# Design review: a minibinder for Varibaculum ribosomal protein S18-alanine N-acetyltransferase

Target sequence: MSSCVSLSLEDVPALLALEKACFGGEAFTDTQLRQLLSARYGLAMGIWEDSLLVGAALLEVLVPESELHSLAVLPGKRRRGLGAALLKSALSAARKRGATEMFLEVRRSNQAAIALYERAGFAALSVRRGYYSHPREDALVMRKRLASPSPGPIGVEITSP

Starting binder: MARRKSPYFRVEADSGTVYDIPPPRGDPEALRALFRQLFPSSEEVVERFRDYKRYFGLLVRPR

Co-folded model of the target and the binder:
Amino acid sequence: MSSCVSLSLEDVPALLALEKACFGGEAFTDTQLRQLLSARYGLAMGIWEDSLLVGAALLEVLVPESELHSLAVLPGKRRRGLGAALLKSALSAARKRGATEMFLEVRRSNQAAIALYERAGFAALSVRRGYYSHPREDALVMRKRLASPSPGPIGVEITSP
Amino acid sequence: MARRKSPYFRVEADSGTVYDIPPPRGDPEALRALFRQLFPSSEEVVERFRDYKRYFGLLVRPR
Repeated sequence: MSSCVSLSLEDVPALLALEKACFGGEAFTDTQLRQLLSARYGLAMGIWEDSLLVGAALLEVLVPESELHSLAVLPGKRRRGLGAALLKSALSAARKRGATEMFLEVRRSNQAAIALYERAGFAALSVRRGYYSHPREDALVMRKRLASPSPGPIGVEITSP
Repeated sequence: MARRKSPYFRVEADSGTVYDIPPPRGDPEALRALFRQLFPSSEEVVERFRDYKRYFGLLVRPR
């Protein structure tokens, strides 16, 4: 049974290996991963199979906004719902911290990722031209609005079942 | 040789005021609050803050 767990600085070697396997020359560096995980606003979630990190989500939560920086699943572990599970965990963590929105950027050609994000309730907002390189490509900016916390009692009667 | 890039990220607010923003030295929450004062929407705040991070090579994929 796959479950998402928080990752910490001691997991950076595993995160780096996953990043390299998924993104090659675009992988985040050791320094970037350590900077994220050292920051109060940085979060990482992972799915482990035994001692192998098979997927991860990297995000920042700077309330009221949040940003998904990476959603990665090892190539041989795809099409098993791991990406969706990681995304659900990232959305839950952002909302728990008070974020009301999550943003991400994705290569316009990455139809599988865009479909995953659309199924999760992200909508396209805008295009950032020439955002990526090697190859040069536009980014699609997507946003999901997260549910607001319920208002506290303010004289509204709540009927029990 | 190679032209040296400014040590500051320049951004123009909707008011027309230009800000030269240094590299991060600490808690980015204070810096994010500045961006919220400068720009009218969360979309623009996030995009401009990401431009800032890219300018300084922070947590944006190289390519």

Every structure and every verdict on binding here came from a computed prediction of the interface, not from measurement.

## The two helices and the C-terminal loop

After p.Pro28Leu/p.Glu43Val/p.Glu47Arg, the binder was predicted to hold the target far more loosely than the template (the best design so far, here the starting one). Binder Pro28 had rested against target Tyr41, and binder Glu43 against target Phe103 and Leu125. Binder Glu47 had grazed target Arg128, so an arginine there may have been repelled, but no reliable pose emerged to confirm this.

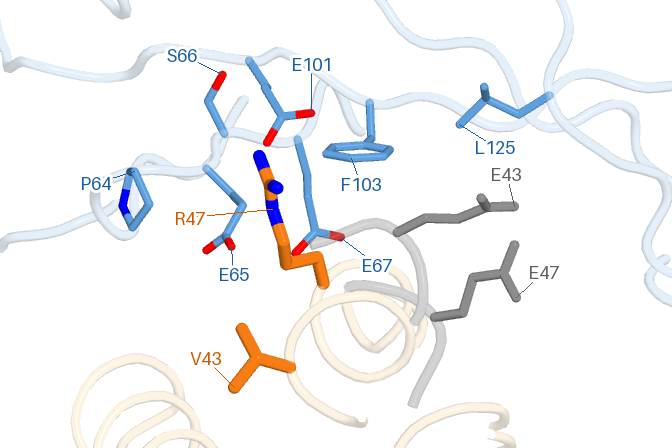
Swaps p.Glu43Val/p.Glu47Arg on the template's pose near target Phe103 and Leu125, with old side chains gray, new ones orange and target residues blue. Each close-up shows one of several predicted models, with close polar atoms joined by dashes; the discussion ignores those that don't recur across predictions.

Predicted binding under p.Val46Tyr/p.Arg50Lys/p.Arg61Ile was impaired, and the binder's placement became uncertain. Binder Val46 had fitted against target Glu65, Glu67 and Phe103, where tyrosine may be too bulky. Binder Arg50 had paired with target Glu67 and Glu105, and binder Arg61 with target Glu19. Lysine kept the charge for such pairing, whereas isoleucine did not.

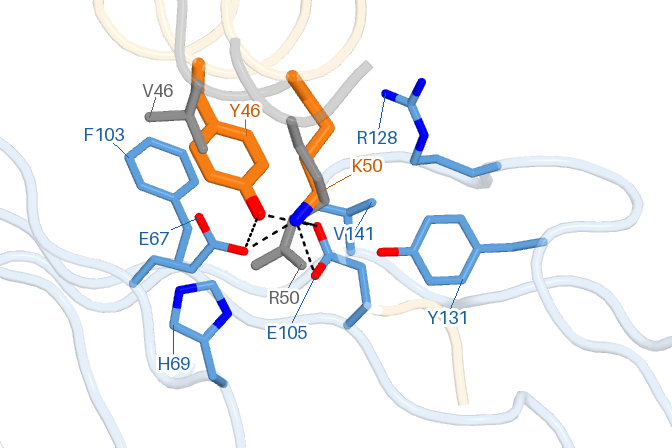
Swaps p.Val46Tyr/p.Arg50Lys beside target Glu67, Phe103 and Glu105.

The swaps p.Val46Ala/p.Leu58Phe/p.Leu59Phe left a much weaker predicted binder with no dependable pose. Binder Leu59 had nestled among target Phe28, Gln32, Leu36, Glu60 and His69, while its neighbor Leu58 made little contact. A rigid ring may have crowded that site, and alanine at binder position 46 probably gave up packing.

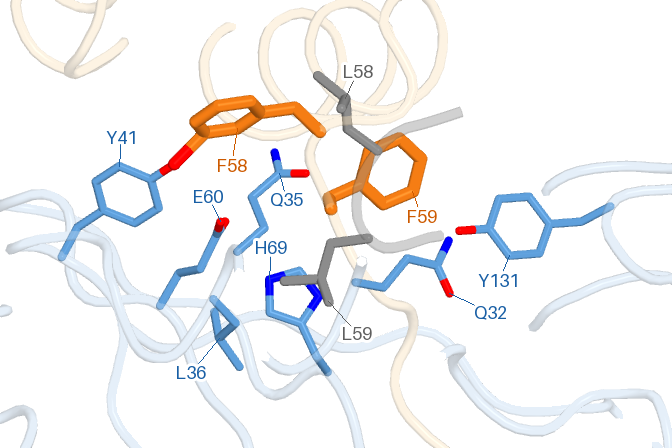
Swaps p.Leu58Phe/p.Leu59Phe beside target Gln32, Leu36 and His69.

After p.Arg36Lys/p.Phe49Met/p.Leu58Phe, the modelled hold was far looser than the template's, and the pose was unresolved. In helix 1, binder Arg36 had formed a salt bridge to target Glu65 and hydrogen bonds to the backbone of target Leu62 and Val63. Lysine may not reproduce that network, though changing the lightly engaged binder Phe49 and Leu58 could also have mattered.

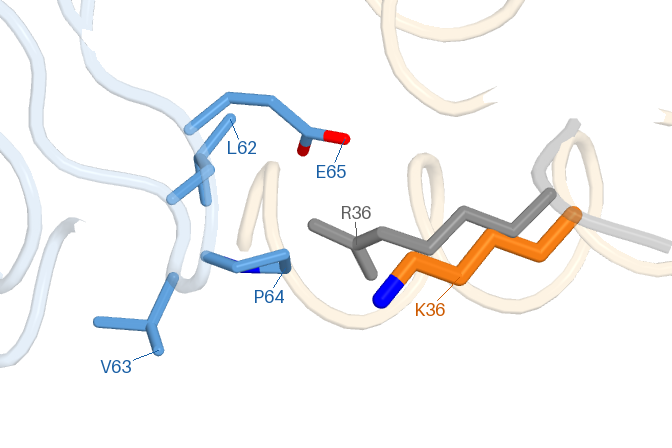
Swap p.Arg36Lys on the template's pose near target Leu62, Val63, Pro64 and Glu65.

Computed binding under p.Arg32Asn/p.Arg54Leu/p.Pro62Asn was severely impaired, leaving no trustworthy new contacts. Binder Arg32 had bridged target Glu65 and Glu67, binder Arg54 had hydrogen-bonded to target Tyr131, and binder Pro62 had been peripheral. Removing two positive charges from an acidic interface was a plausible cost.

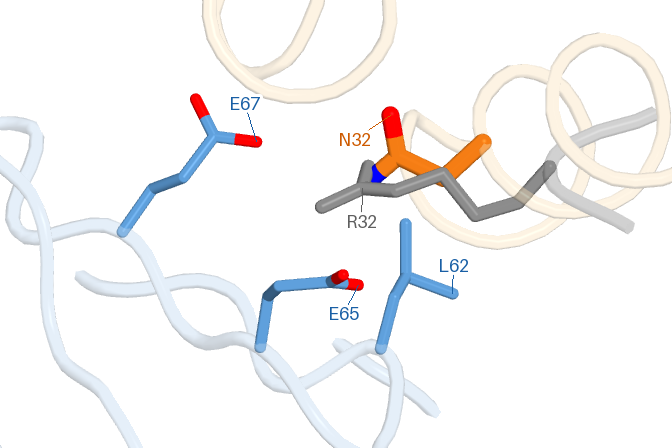
Swap p.Arg32Asn on the template's pose near target Leu62, Glu65 and Glu67.

The swaps p.Pro28Leu/p.Glu43Val/p.Lys53Gln left a stronger predicted binder, which became the template. Binder Leu28 kept the contact with target Tyr41. Binder Val43 lost glutamate's hydrogen bond to target Ser126 but offered a nonpolar partner to target Phe103. Binder Gln53 hydrogen-bonded to target Glu60, replacing salt bridges to target Glu60 and Glu67. The first design shared two of these swaps, so the difference presumably came from keeping binder Glu47, adding Gln53, or both.

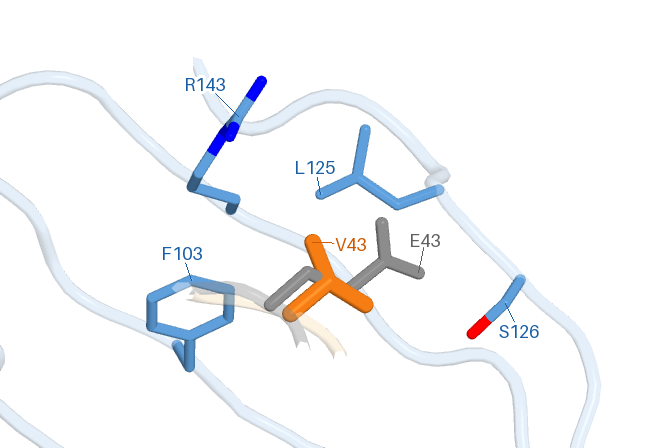
Swap p.Glu43Val beside target Phe103, Leu125 and Ser126.

## The target's strands and the Gln32 edge

After p.Arg32Tyr/p.Gln37Arg/p.Glu47Ala, the binder was expected to hold on far more loosely than the new template, and could not be placed reliably. Binder Arg32's salt bridges were no longer possible, and alanine removed the Glu47 side chain that had lain by target Ser126 and Arg128. Binder Gln37 had lacked a steady partner. The three effects could not be separated.

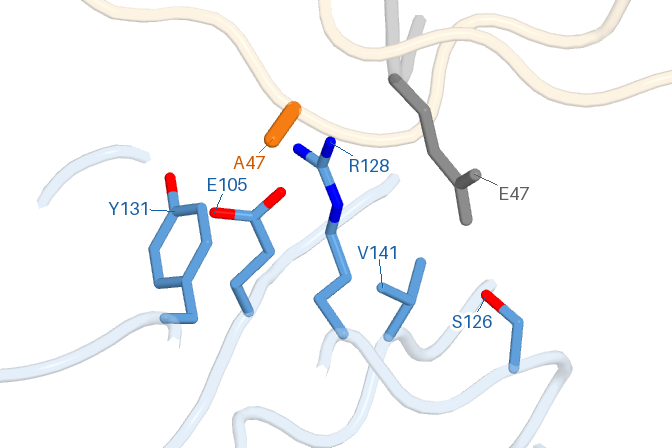
Swap p.Glu47Ala on the template's pose near target Ser126 and Arg128.

Predicted binding under p.Arg36Asn/p.Arg50Tyr/p.Leu59Glu was greatly impaired, with no settled pose. The two binder arginines had paired with target Glu65 and Glu105. Glutamate at binder position 59 also put a charge where leucine had met target Phe28, Leu36 and Glu60, probably a poor home for an acid.

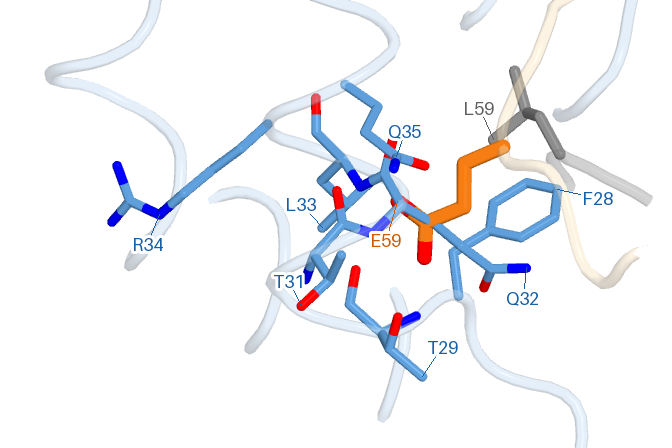
Swap p.Leu59Glu on the template's pose near target Phe28 and Gln32.

The swaps p.Val43Glu/p.Leu58Gln/p.Val60Thr left a far weaker binder in the prediction. Binder Glu43 touched target Leu125 instead of Phe103, while binder Gln58 and Thr60 stayed as marginal as their predecessors. Elsewhere, binder Arg36 lost its packing against target Pro64, and hydrogen bonds to target Arg128 and Glu26 vanished, although binder Ser42 regained target Glu65. This fitted a preference for valine at binder position 43 without proving it.

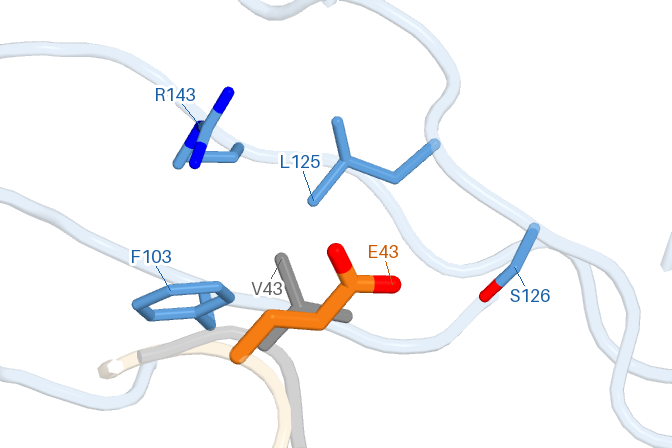
Swap p.Val43Glu beside target Phe103 and Leu125.

After p.Asp27Glu/p.Gly57Pro/p.Leu58Met, the computed hold was much looser than the template's, and the pose was in doubt. Binder Asp27 and Leu58 had made little contact, but the backbone of binder Gly57 had hydrogen-bonded to target Gln32. Proline lacks an amide hydrogen and restricts the backbone, so it may have distorted this loop.

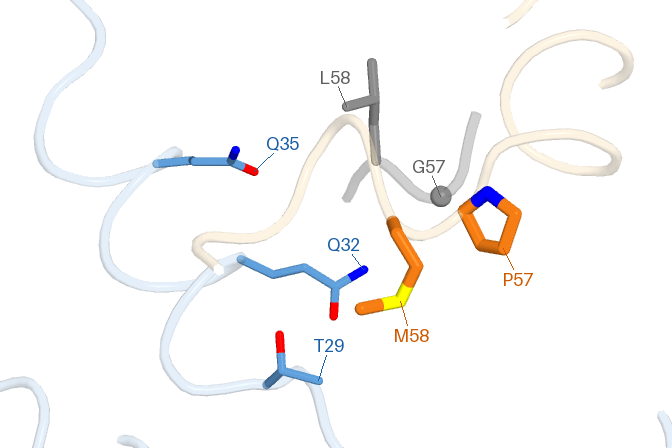
Swaps p.Gly57Pro/p.Leu58Met on the template's pose near target Gln32 and Gln35.

Modelled binding under p.Arg32Leu/p.Arg50Leu/p.Arg61Val was heavily impaired, and no convincing complex formed. These binder arginines had made salt bridges to target Glu65, Glu67, Glu105 and Glu19. Nonpolar replacements probably left those acids without partners across both helices and the loop.

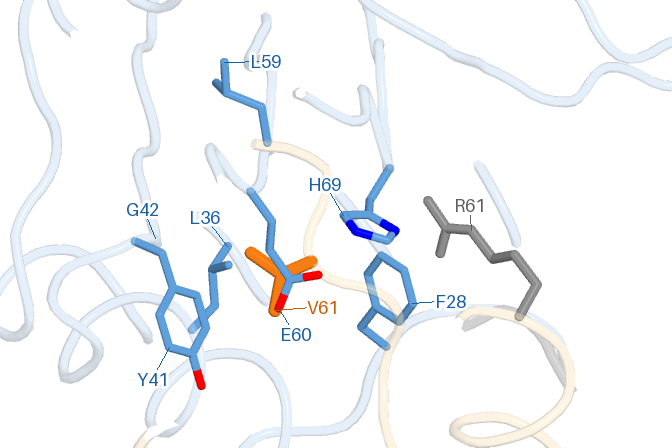
Swap p.Arg61Val on the template's pose near target Phe28, Leu36 and His69.

The swaps p.Leu28Tyr/p.Arg48Glu/p.Arg54Ser left a much weaker predicted binder of uncertain pose. Binder Arg48 had sat near target Arg128, so reversing its charge could have eased repulsion. Any benefit was outweighed, perhaps by losing binder Arg54's contact with target Tyr131 or by crowding target Tyr41 with binder Tyr28.

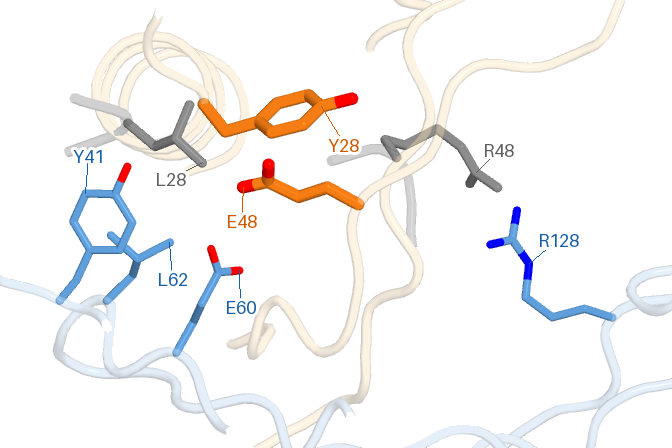
Swaps p.Leu28Tyr/p.Arg48Glu on the template's pose near target Tyr41 and Arg128.

After p.Arg36Ala/p.Asp51Asn/p.Gln53Tyr, the predicted grip was far looser than the template's, with no clear docking. The swaps removed the charges that had paired binder Arg36 with target Glu65 and binder Asp51 with target Arg128. Tyrosine may also have been too large where binder Gln53 had met target Glu60.

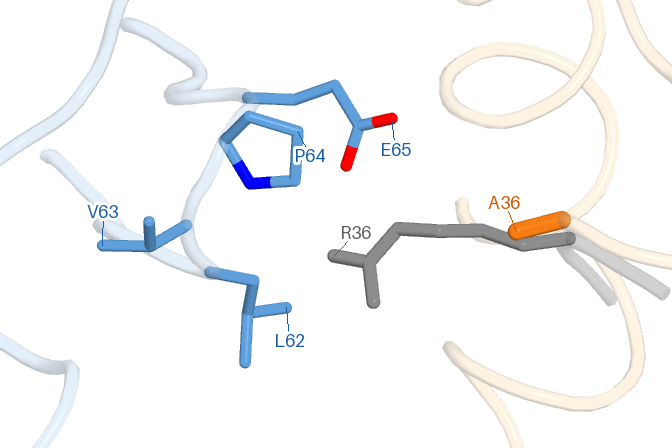
Swap p.Arg36Ala on the template's pose near target Pro64 and Glu65.

## The target's Phe28 and Leu62 patches

Expected binding under p.Ser42Asp/p.Glu47Lys/p.Leu59Ile was sharply impaired, and only the old contacts offered clues. Binder Ser42 had hydrogen-bonded to target Glu101, and binder Glu47 had lain against target Arg128, so both replacements risked bringing like charges together. Isoleucine also changed the shape presented to target Phe28.

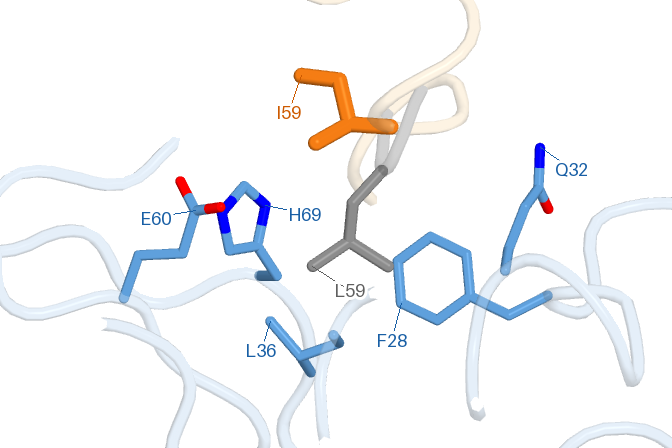
Swap p.Leu59Ile beside target Phe28, Leu36 and His69.

The swaps p.Leu28Val/p.Gly57Ser/p.Leu59Ile left a far weaker modelled binder without a reliable pose, although no charge changed. Valine and isoleucine branch next to the backbone and may have fitted less well than leucine against target Tyr41 and Phe28. Serine may have resisted a loop shape that binder Gly57 allowed.

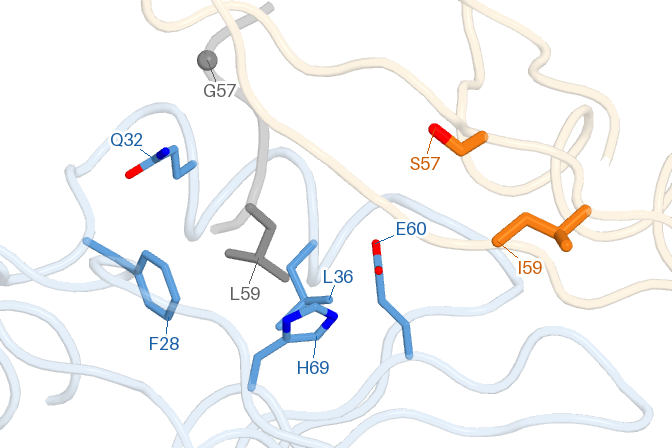
Swaps p.Gly57Ser/p.Leu59Ile on the template's pose near target Phe28, Gln32 and His69.

After p.Ser6Gly/p.Arg32Tyr/p.Val60Pro, the binder was predicted to hold on far more tightly, and this design became the template. Binder Tyr32 gave up arginine's salt bridges but lay against target Leu62 and Glu65, hydrogen-bonding to the latter. Binder Pro60 settled onto target Ala27 and Phe28, where valine had only brushed the surface, and may have stiffened the loop. Binder position 6 had no steady contact before or after.

Elsewhere, binder Arg54 gained a salt bridge to target Glu105, while binder Arg36 lost its bonds to the target backbone. No single swap could take the credit, but the earlier loss with binder Tyr32 evidently depended on the residues accompanying it.

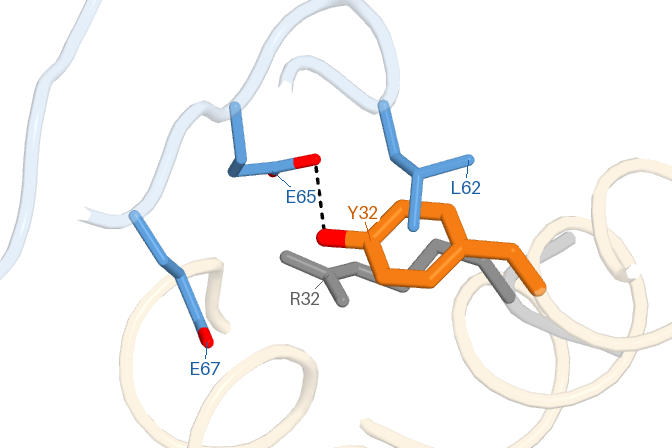
Swap p.Arg32Tyr beside target Leu62, Glu65 and Glu67.

Predicted binding under p.Asp51Tyr/p.Leu58Gln/p.Pro60Tyr was greatly impaired, and the pose became unreliable. Binder Leu58 had hardly engaged the target, so the likelier costs were losing binder Asp51's salt bridge to target Arg128 and binder Pro60's fit against target Ala27 and Phe28.

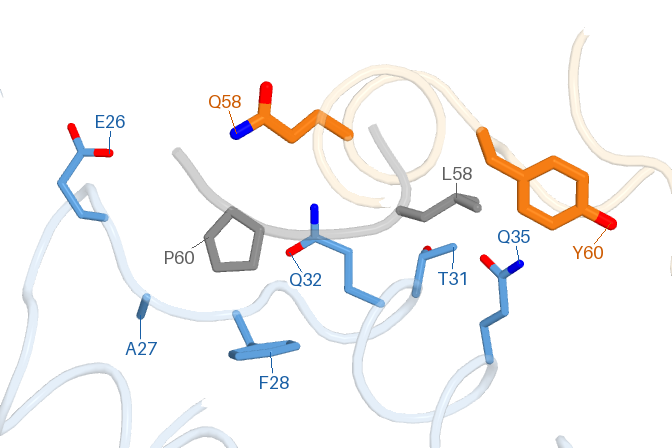
Swaps p.Leu58Gln/p.Pro60Tyr on the template's pose near target Ala27, Phe28 and Gln32.

## The whole interface

The best design carried p.Ser6Gly/p.Pro28Leu/p.Arg32Tyr/p.Glu43Val/p.Lys53Gln/p.Val60Pro. It had a confidently modelled interface and was predicted to bind far better than the start.

Final binder: MARRKGPYFRVEADSGTVYDIPPPRGDLEALYALFRQLFPSSVEVVERFRDYQRYFGLLPRPR

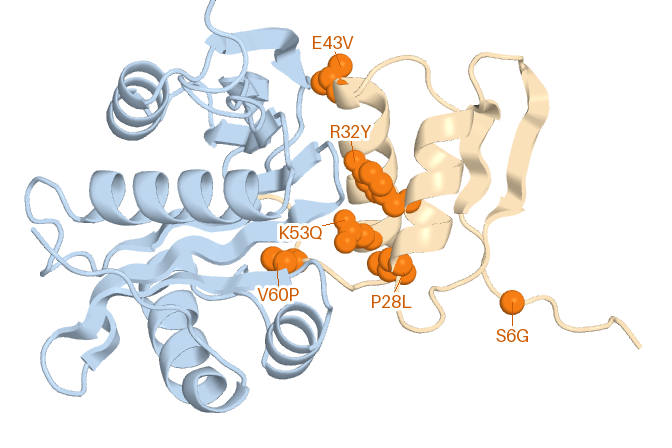
The final complex, with the target pale blue, the binder pale orange and side chains that differ from the start as orange spheres.

Because swaps always came in threes, preferences at single positions remained inferences. Along the helices, the predictions favored complementary charges: binder Arg36 for target Glu65, binder Arg50 and Arg54 around target Glu105, and binder Glu47 and Asp51 for target Arg128. Between these, they favored uncharged side chains: binder Leu28 on target Tyr41, binder Tyr32 on target Leu62, and compact valines at binder positions 43 and 46 on target Phe103. Binder Ser42 and Gln53 supplied neutral hydrogen bonds to target acids.

In the binder's loop, the predictions favored Gly57 beside target Gln32, with Leu59 and Pro60 against target Phe28. An arginine occupied the site around target Glu19, Phe23 and Ser70, a role held by binder Arg61 at the start and by Arg63 in the final model.

The predictions disfavored designs that replaced binder Arg36, Arg50, Arg54 or Arg61, removed the acids facing target Arg128, or altered binder Gly57, Leu58 or Leu59, even with a similar side chain.